User: The target is a PEP-CTERM protein-sorting domain-containing protein from Oxalicibacterium flavum, and the binder is an antibody Fv. How does the starting design sit on it?

Target: MILAGVLAVSCVGAYAANYDVDLGSPSPNGTYSGVFGGTQSVAGAFEDTFTFTPAVSGWALGSLITTSLNAYDDIEFTSATLNGVPFSFGNQGGGQYGFTTVSFLEGPLVIKVFGIAGPALAVGSAMAAAYSGTLSISAVPEPETYAMMLAGLGVFGFMARRRRKNEEREKEGAEPAMA

Starting design: VH: DVQLQESGPSLVKPSQTLSLTCSVTGDSITRGVWSWIRKFPGNRLEYMGYVFLEDFTNYNPSLKSRISITRDTSKNQYYLDLNSVTTEDTATYYCANHYYGYWGQGTLVTVSA VL: DIVLTQSPATLSVTPGNSVSLSCRASQSVSKYLHWYQQKSHESPRLLIKYASKSASGIPSRFSGSGSGTDFTLSINSVETEDFGMYFCQQDFGQPWTFGGGTKLEIK

The predicted pose of the binder on its target:
């Protein structure tokens, strides 16, 4: 997205930008997907922070990629995290590609990207490069659906299940299921 | 209540493909992390791999591309294929939901001529 | 691979006594360390997630502590149903790995 406003505020030597990324509405199975990215117009070290809304908790996977058209308009990732979980990077065709492990994370979800813009240029040189990434989340279901489930289940099913008497075996060593 | 159940052959010959099915009830396999884990003789556990969301998979490098984990969301089932098995693949195989910590009962697969 | 080393390999205890089981990671796994129990002829079940958070329905006598590389599962006043295998598991780094296990047995 846009880094230009941050450059107007940022100090020399290292540039920091903060982005808010809207994940939108979840798919029917409770998953969110977001695309994010940063641009750099000045050579030097940078730190970009992406905060995702809404604040959801769930299994999350992050990815990052750069593309380089030439040796000067280039971005080199030095590190990145998703709520502290590190990205692992590899190289392909003059660019970098990386992703996290899949981890259960509590929201809000935040990606921090650390890198060097234009590593073959003197710090402060004008340049133009970009990177992008994705965030995928399989969120934990929340109370609104439980209210609808209660209204739709009907009492009758509960009585049939209680007759099974499996409670005795559960008390002797079985773990109760988590809903 | 989430329940998982493994099914498949209990005996497989060397060089064949071991194919197992995990049938899931009580939750959708389209969310969460769905895993295959095996337990060798001697109580050693190995995390074989998992499937996540839109068929993202991650496999233990020790299985050297012999492994494939796939799913069929219409049946709420996911699958393990392990190619070119040897006697070293003899183990009890579990399917598991990683978030809730629910495992299937496990199925012993013996690789023997 | 991140290696999880559990000690002791076997722990003999009289019911009613308290014990601690150790899991040491070869590199930091932050708090992404989980504890499972497996009784004879049963599937493993989750006891503690993220080093110290009890899974649903787990008795309060089980507790976990630690971060980084050193983790402990504590069982206060061991009961006869607690005997079996205990495994730690990390999901911080790929591949995800298990420890070698600790067998808790009656003295």
């Amino acid at each position: 997205m846009i880094l230009a406003g941050v450059l107007a505020v940022s100090c020399v030597g290292a540039y920091a930008a903060n982005y808010d990324v809207d994940l939108g509405s979840p798919s029917p199975n409770g998953t969110y997907s977001g695309v994010f990215g940063g641009t750099q117009s000045v050579a030097g070290a940078f730190e970009d922070t992406f905060t995702f809304t809404p604040a959801v908790s769930g299994w999350a996977l992050g990815s990052l990629i750069t593309t380089s058209l030439n040796a000067y308009d280039d971005i080199e990732f030095t590190s990145a995290t998703l709520n502290g979980v590190p990205f692992s990077f590899g190289n392909q065709g003059g660019g970098q590609y990386g992703f996290t492990t899949v981890s259960f994370l509590e929201g809000p979800l935040v990606i921090k990207v650390f890198g060097i813009a234009g590593p073959a240029l003197a710090v402060g040189s004008a340049m133009a490069a970009a990177y992008s990434g994705t965030l995928s989340i399989s969120a934990v279901p929340e109370p609104e659906t439980y209210a609808m489930m209660l209204a739709g289940l009907g009492v009758f099913g509960f009585m049939a299940r209680r007759r099974r008497k499996n409670e005795e075996r559960e008390k002797e060593g079985a773990e109760p299921a988590m809903a | 209540d989430v329940q998982l159940q493994e099914s498949g052959p209990s005996l497989v010959k060397p060089s064949q493909t071991l194919s197992l099915t995990c049938s899931v009830t009580g939750d959708s396999i389209t969310r969460g992390v769905w895993s295959w884990i095996r337990k060798f003789p001697g109580n050693r556990l190995e995390y074989m791999g998992y499937v996540f969301l839109e068929d993202f998979t991650n496999y233990n490098p020790s299985l050297k591309s012999r492994i494939s984990i796939t799913r069929d969301t219409s049946k709420n089932q996911y699958y393990l294929d392990l190619n070119s098995v040897t006697t070293e693949d003899t183990a009890t195989y579990y399917c598991a939901n990683h978030y809730y910590g629910y495992w299937g009962q496990g199925t012993l697969v013996t690789v023997s001529a | 691979d991140i290696v999880l080393t559990q000690s002791p390999a076997t722990l003999s205890v009289t019911p009613g006594n308290s014990v601690s089981l150790s899991c040491r990671a070869s590199q930091s796994v932050s708090k992404y360390l989980h504890w499972y129990q497996q009784k004879s002829h049963e599937s493993p079940r989750l006891l503690i997630k993220y080093a110290s958070k009890s899974a649903s329905g787990i008795p309060s006598r089980f507790s976990g502590s630690g971060s980084g590389t050193d983790f402990t599962l504590s069982i206060n006043s061991v009961e006869t149903e607690d005997f079996g295998m205990y495994f730690c598991q990390q999901d911080f780094g790929q591949p995800w790995t298990f420890g070698g296990g600790t067998k808790l047995e009656i003295k």

Model: Numbering is sequential along each chain. Binder residues carry HC or LC, for heavy or light chain, and unprefixed residues are the target's.

The heavy chain covers a hydrophobic patch formed by W59, L61 and V102, with HC F52 touching all three, and makes hydrogen bonds to N29 and S138. The light chain meets V85, P86, T101 and F104. Every structure here, and every gain, loss or tie, is a computational estimate rather than a measurement.

User: Would HC H98Y with LC S54R make the binder better?

Model: HC H98 rests against W59, while LC S54 has no lasting target contact. The pair probably doesn't help; it looks worse, and no reliable pose emerges. Tyrosine may be too large beside W59, but the trial cannot separate the swaps. The starting design remains the baseline.

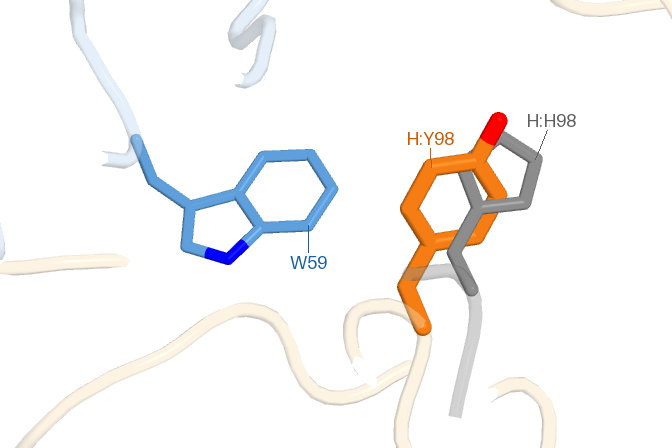
HC H98Y beside target W59, with the old side chain gray, the new one orange and the target blue. Here and below, any dashes link polar atoms that lie close in one sampled model; the discussion ignores those that don't recur across predictions.

User: Rate HC T30N: helps, hurts, or neutral?

Model: HC T30 touches N29 and hydrogen-bonds to it through both backbone and side chain. The swap is predicted to be neutral. The pose shifts, but asparagine makes the same contacts, suggesting that either small polar residue serves. The baseline keeps threonine.

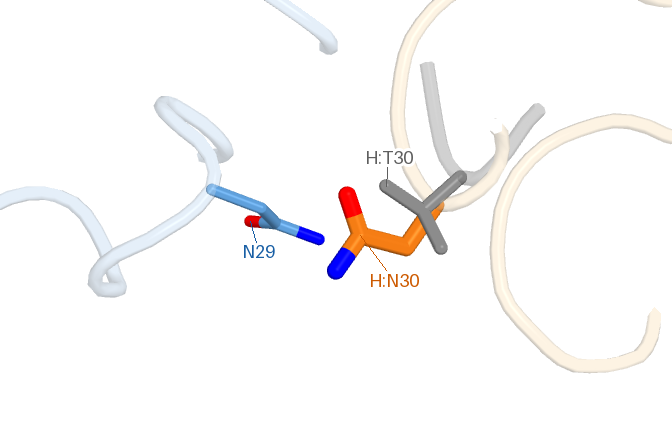
HC T30N beside target N29.

User: After HC Y50D, how well does this binder bind?

Model: HC Y50 lies against V102. With aspartate there, it probably binds far less well, and the binder cannot be placed with confidence. Trading an aromatic ring for a short, charged group next to valine likely costs packing and buries a charge. Tyrosine stays.

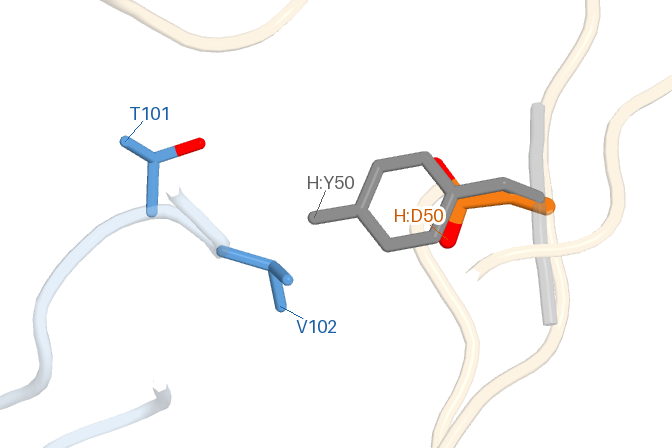
HC Y50D laid onto the baseline pose, with target T101 and V102.

User: Would HC Y99P plus LC F92L improve it?

Model: HC Y99 touches W59 and F104, and LC F92 touches P86. An improvement is unlikely; predicted binding looks about unchanged. In a shifted pose, proline keeps W59 but loses F104, while leucine reaches both V85 and P86. Neither aromatic ring seems essential, though a gain could be masking a loss. Neither swap is kept.

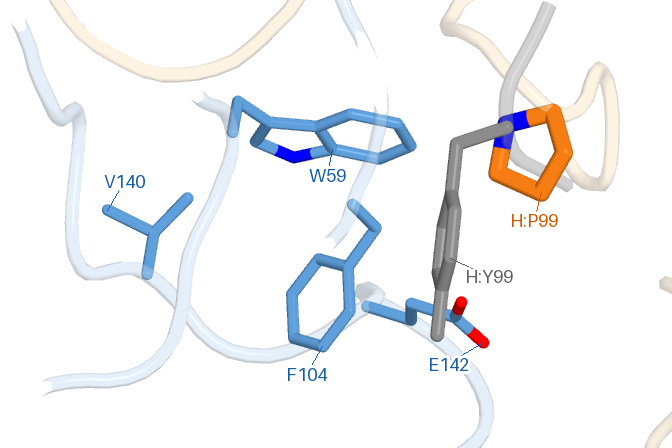
HC Y99P with target W59, F104, V140 and E142.

User: Does HC V33W help, hurt, or make no difference?

Model: HC V33 sits against W59. The swap is predicted to hurt badly, leaving no dependable pose. Both residues are hydrophobic, so size is the likely problem: tryptophan probably overfills a space that suits valine. The baseline stands.

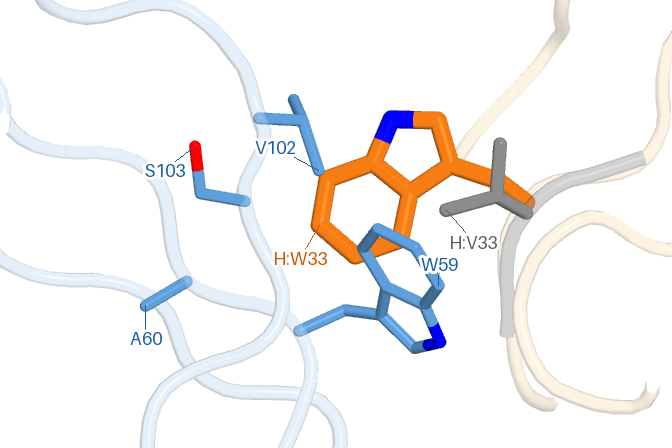
HC V33W laid onto the baseline pose, with target W59, A60, V102 and S103.

User: How well does it bind after HC F56M and LC Q94V?

Model: HC F56 covers L61 and V102, and LC Q94 leans on T101. Binding is probably much weaker, with no trustworthy pose, so both swaps are dropped. Flexible methionine may replace a flat ring poorly, or branched valine may fit badly near T101; either could be responsible.

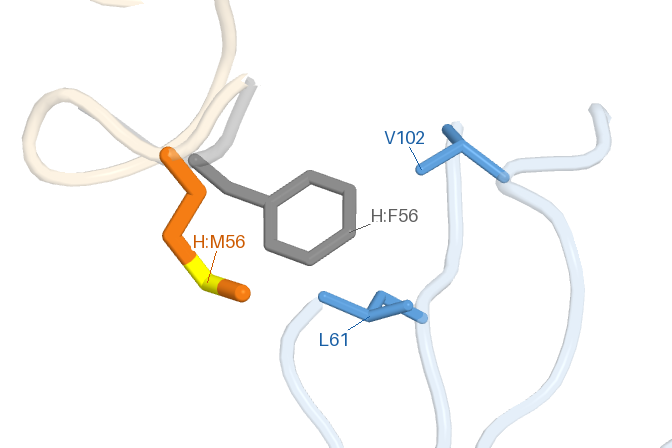
HC F56M laid onto the baseline pose, with target L61 and V102.

User: Would LC P95H make the binder better?

Model: LC P95 has no consistent contact with the target. The swap probably does help, and it joins the baseline. Histidine makes no consistent contact either, but neighboring LC Q94 gives up its packing against T101 and gains a hydrogen bond to S88. Removing proline's backbone constraint may let the loop settle differently, though the contacts alone don't establish why the design improves.

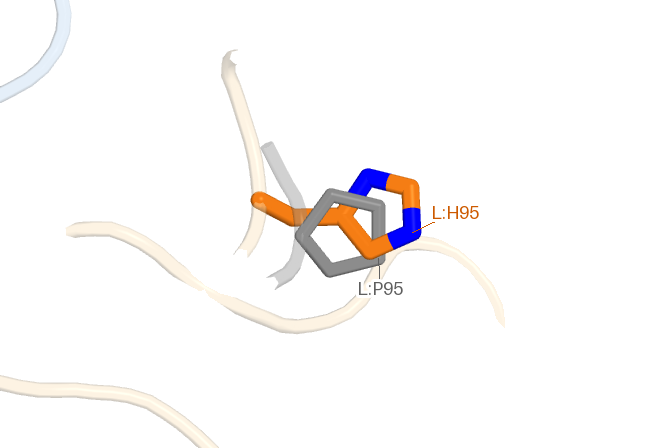
LC P95H, with no target residue near enough to be drawn.

User: Rate LC S52T with LC W96Y: helps, hurts, or neutral?

Model: LC S52 has no regular target partner, while LC W96 now touches W59 and hydrogen-bonds to T101. The pair is predicted to help, and both are carried forward. Tyrosine lies against T101 and hydrogen-bonds to the V102 backbone, and HC V33 gains contact with V102. LC T52 still has no partner. The smaller ring and its hydroxyl may suit this target loop, but that swap isn't tested alone.

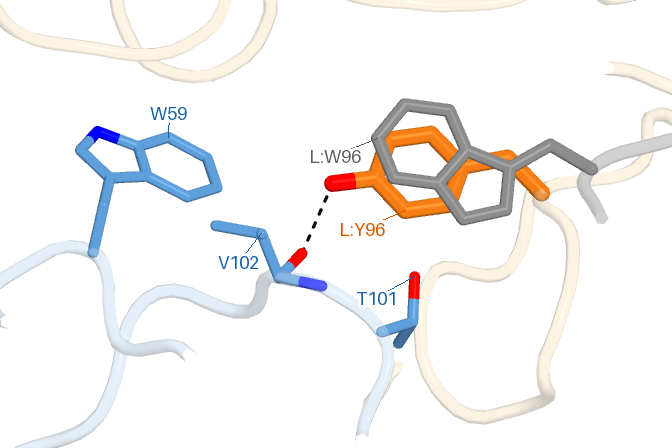
LC W96Y with target W59, T101 and V102.

User: After HC Y99K and LC F92W, how well does it bind?

Model: In this baseline, HC Y99 touches W59 and P143, and LC F92 spans G84, V85 and P86. The variant probably binds far less well and finds no convincing pose. Tryptophan could crowd that stretch, or lysine's charge could be costly to bury. Neither is adopted.

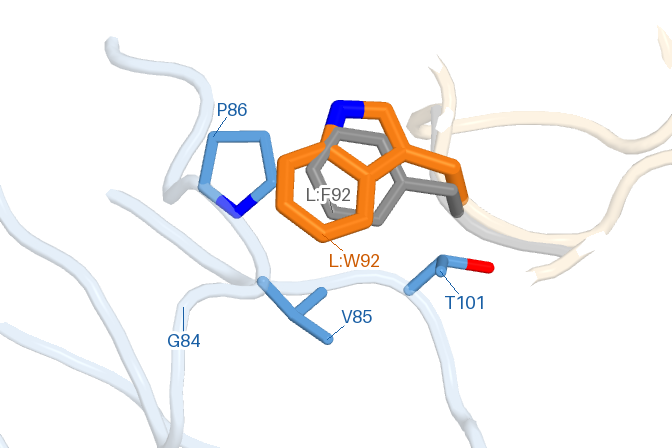
LC F92W laid onto the baseline pose, with target G84, V85, P86 and T101.

User: Would HC Y50W together with HC F52M be an improvement?

Model: HC Y50 now hydrogen-bonds to T101 and the V102 backbone as well as touching V102. HC F52 contacts W59, L61, V102 and S138. The answer is probably no; the pair looks far worse, and its placement is uncertain. Tryptophan lacks tyrosine's hydroxyl and methionine lacks phenylalanine's broad face, so either could disrupt this patch. The baseline is unchanged.

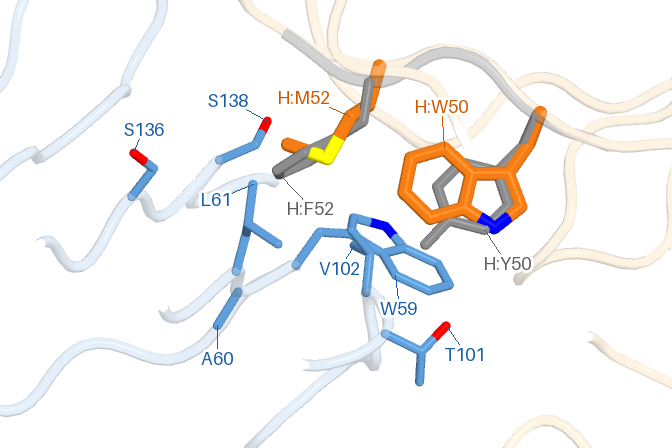
HC Y50W and HC F52M laid onto the baseline pose, with target residues including W59, L61, T101 and V102.

User: How would you rate HC F52V on its own?

Model: It replaces that same ring among W59, L61, V102 and S138, and is predicted to hurt severely, with no clear pose. Here the loss belongs to one position. Hydrophobic character alone seems insufficient, probably because valine is too short to bridge the patch. Phenylalanine stays.

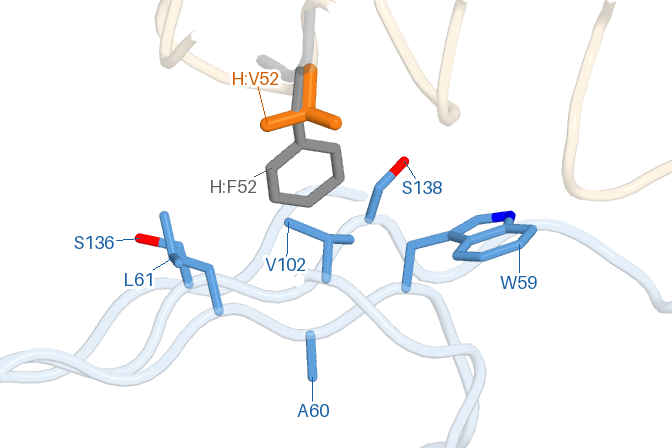
HC F52V laid onto the baseline pose, with target residues including W59, L61, V102 and S138.

User: With HC G32L and LC D91P, how well does it bind?

Model: Both original residues make backbone hydrogen bonds, HC G32 to S138 and LC D91 to S103. Expected binding is much poorer, no reliable pose appears, and the pair is discarded. Leucine may block the close approach glycine allows, while proline removes a backbone NH and restricts the loop. Their separate effects are unknown.

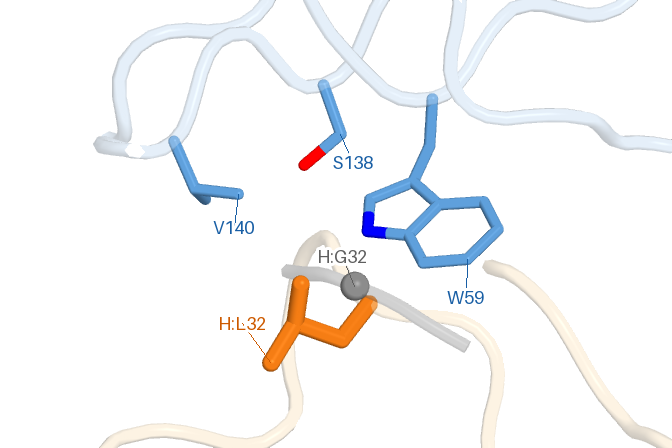
HC G32L laid onto the baseline pose, with target W59, S138 and V140.

User: Would HC Y99Q and LC Q94L make the binder better?

Model: HC Y99 meets W59 and P143. LC Q94 touches and hydrogen-bonds to S88, and its backbone bonds to T101. The pair probably does improve binding, and both enter the baseline. The pose shifts, with HC Q99 keeping only W59. LC L94 loses the S88 hydrogen bond but retains the packing there and the backbone bond to T101. These contacts don't explain the gain, though they suggest that the lost interactions are dispensable.

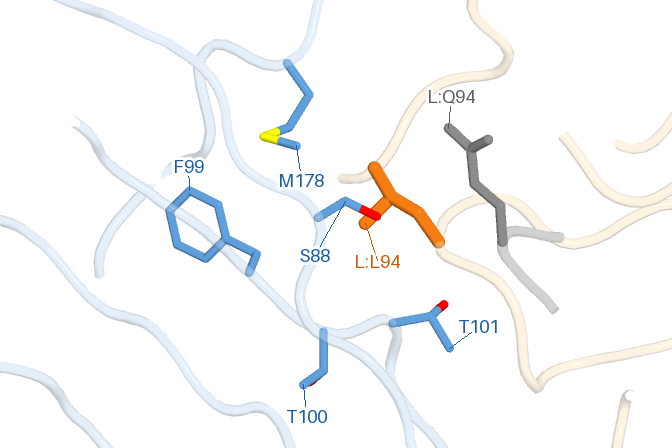
LC Q94L with target residues including S88, F99, T100 and T101.

User: Rate HC L53Q: helps, hurts, or neutral?

Model: HC L53 currently rests against T31, I137 and S138. The swap is predicted to help and is kept. Glutamine still touches T31 and adds hydrogen bonds to the backbones of I137 and S138 and to the S138 side chain. The pose shifts, bringing HC R31 against S138 and HC F52 against S136. The amide likely satisfies polar groups on this strand that leucine could only cover.

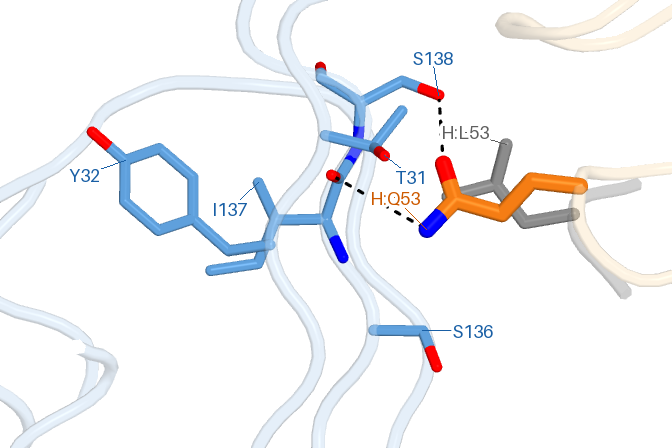
HC L53Q with target T31, Y32, S136, I137 and S138.

User: Which design is best overall?

Model: The one carrying HC L53Q and HC Y99Q with LC S52T, LC Q94L, LC P95H and LC W96Y. It is predicted to be far better than the start, and its interface is modelled with confidence.

Final design: VH: DVQLQESGPSLVKPSQTLSLTCSVTGDSITRGVWSWIRKFPGNRLEYMGYVFQEDFTNYNPSLKSRISITRDTSKNQYYLDLNSVTTEDTATYYCANHQYGYWGQGTLVTVSA VL: DIVLTQSPATLSVTPGNSVSLSCRASQSVSKYLHWYQQKSHESPRLLIKYATKSASGIPSRFSGSGSGTDFTLSINSVETEDFGMYFCQQDFGLHYTFGGGTKLEIK

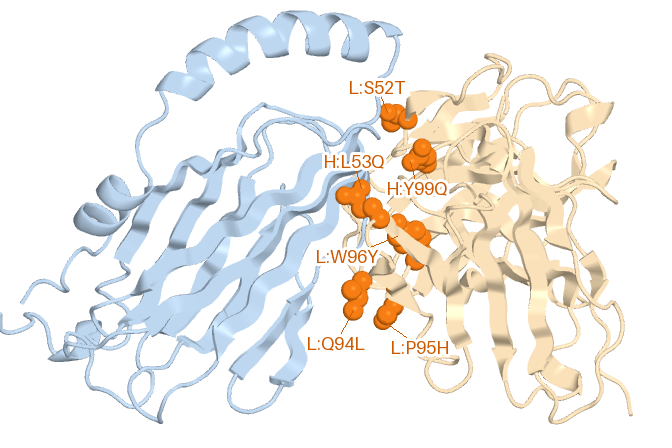
The whole final complex, with the target pale blue, the binder pale orange and the side chains that differ from the start as orange spheres.

User: What does this target want from a binder?

Model: The predictions favor an aromatic core over W59, L61 and V102, with HC F52 and HC Y50 supported by compact HC V33. Single swaps back all three, whereas the case for keeping HC F56, HC H98 and HC G32 rests on paired trials.

Around that core, they favor side chains that hydrogen-bond to the target's backbone: HC Q53 at I137 and S138 and, less certainly, LC Y96 at V102. Histidine is preferred to proline at LC 95, apparently indirectly. HC 30 accepts threonine or asparagine, HC 99 need not be aromatic, and LC 94 accepts leucine.

They argue against aspartate at HC 50, a small side chain at HC 52 and a bulky one at HC 33. Paired trials also caution against adding tryptophan at HC 50 or LC 92, and against bulk or proline where the binder's own backbone bonds to the target.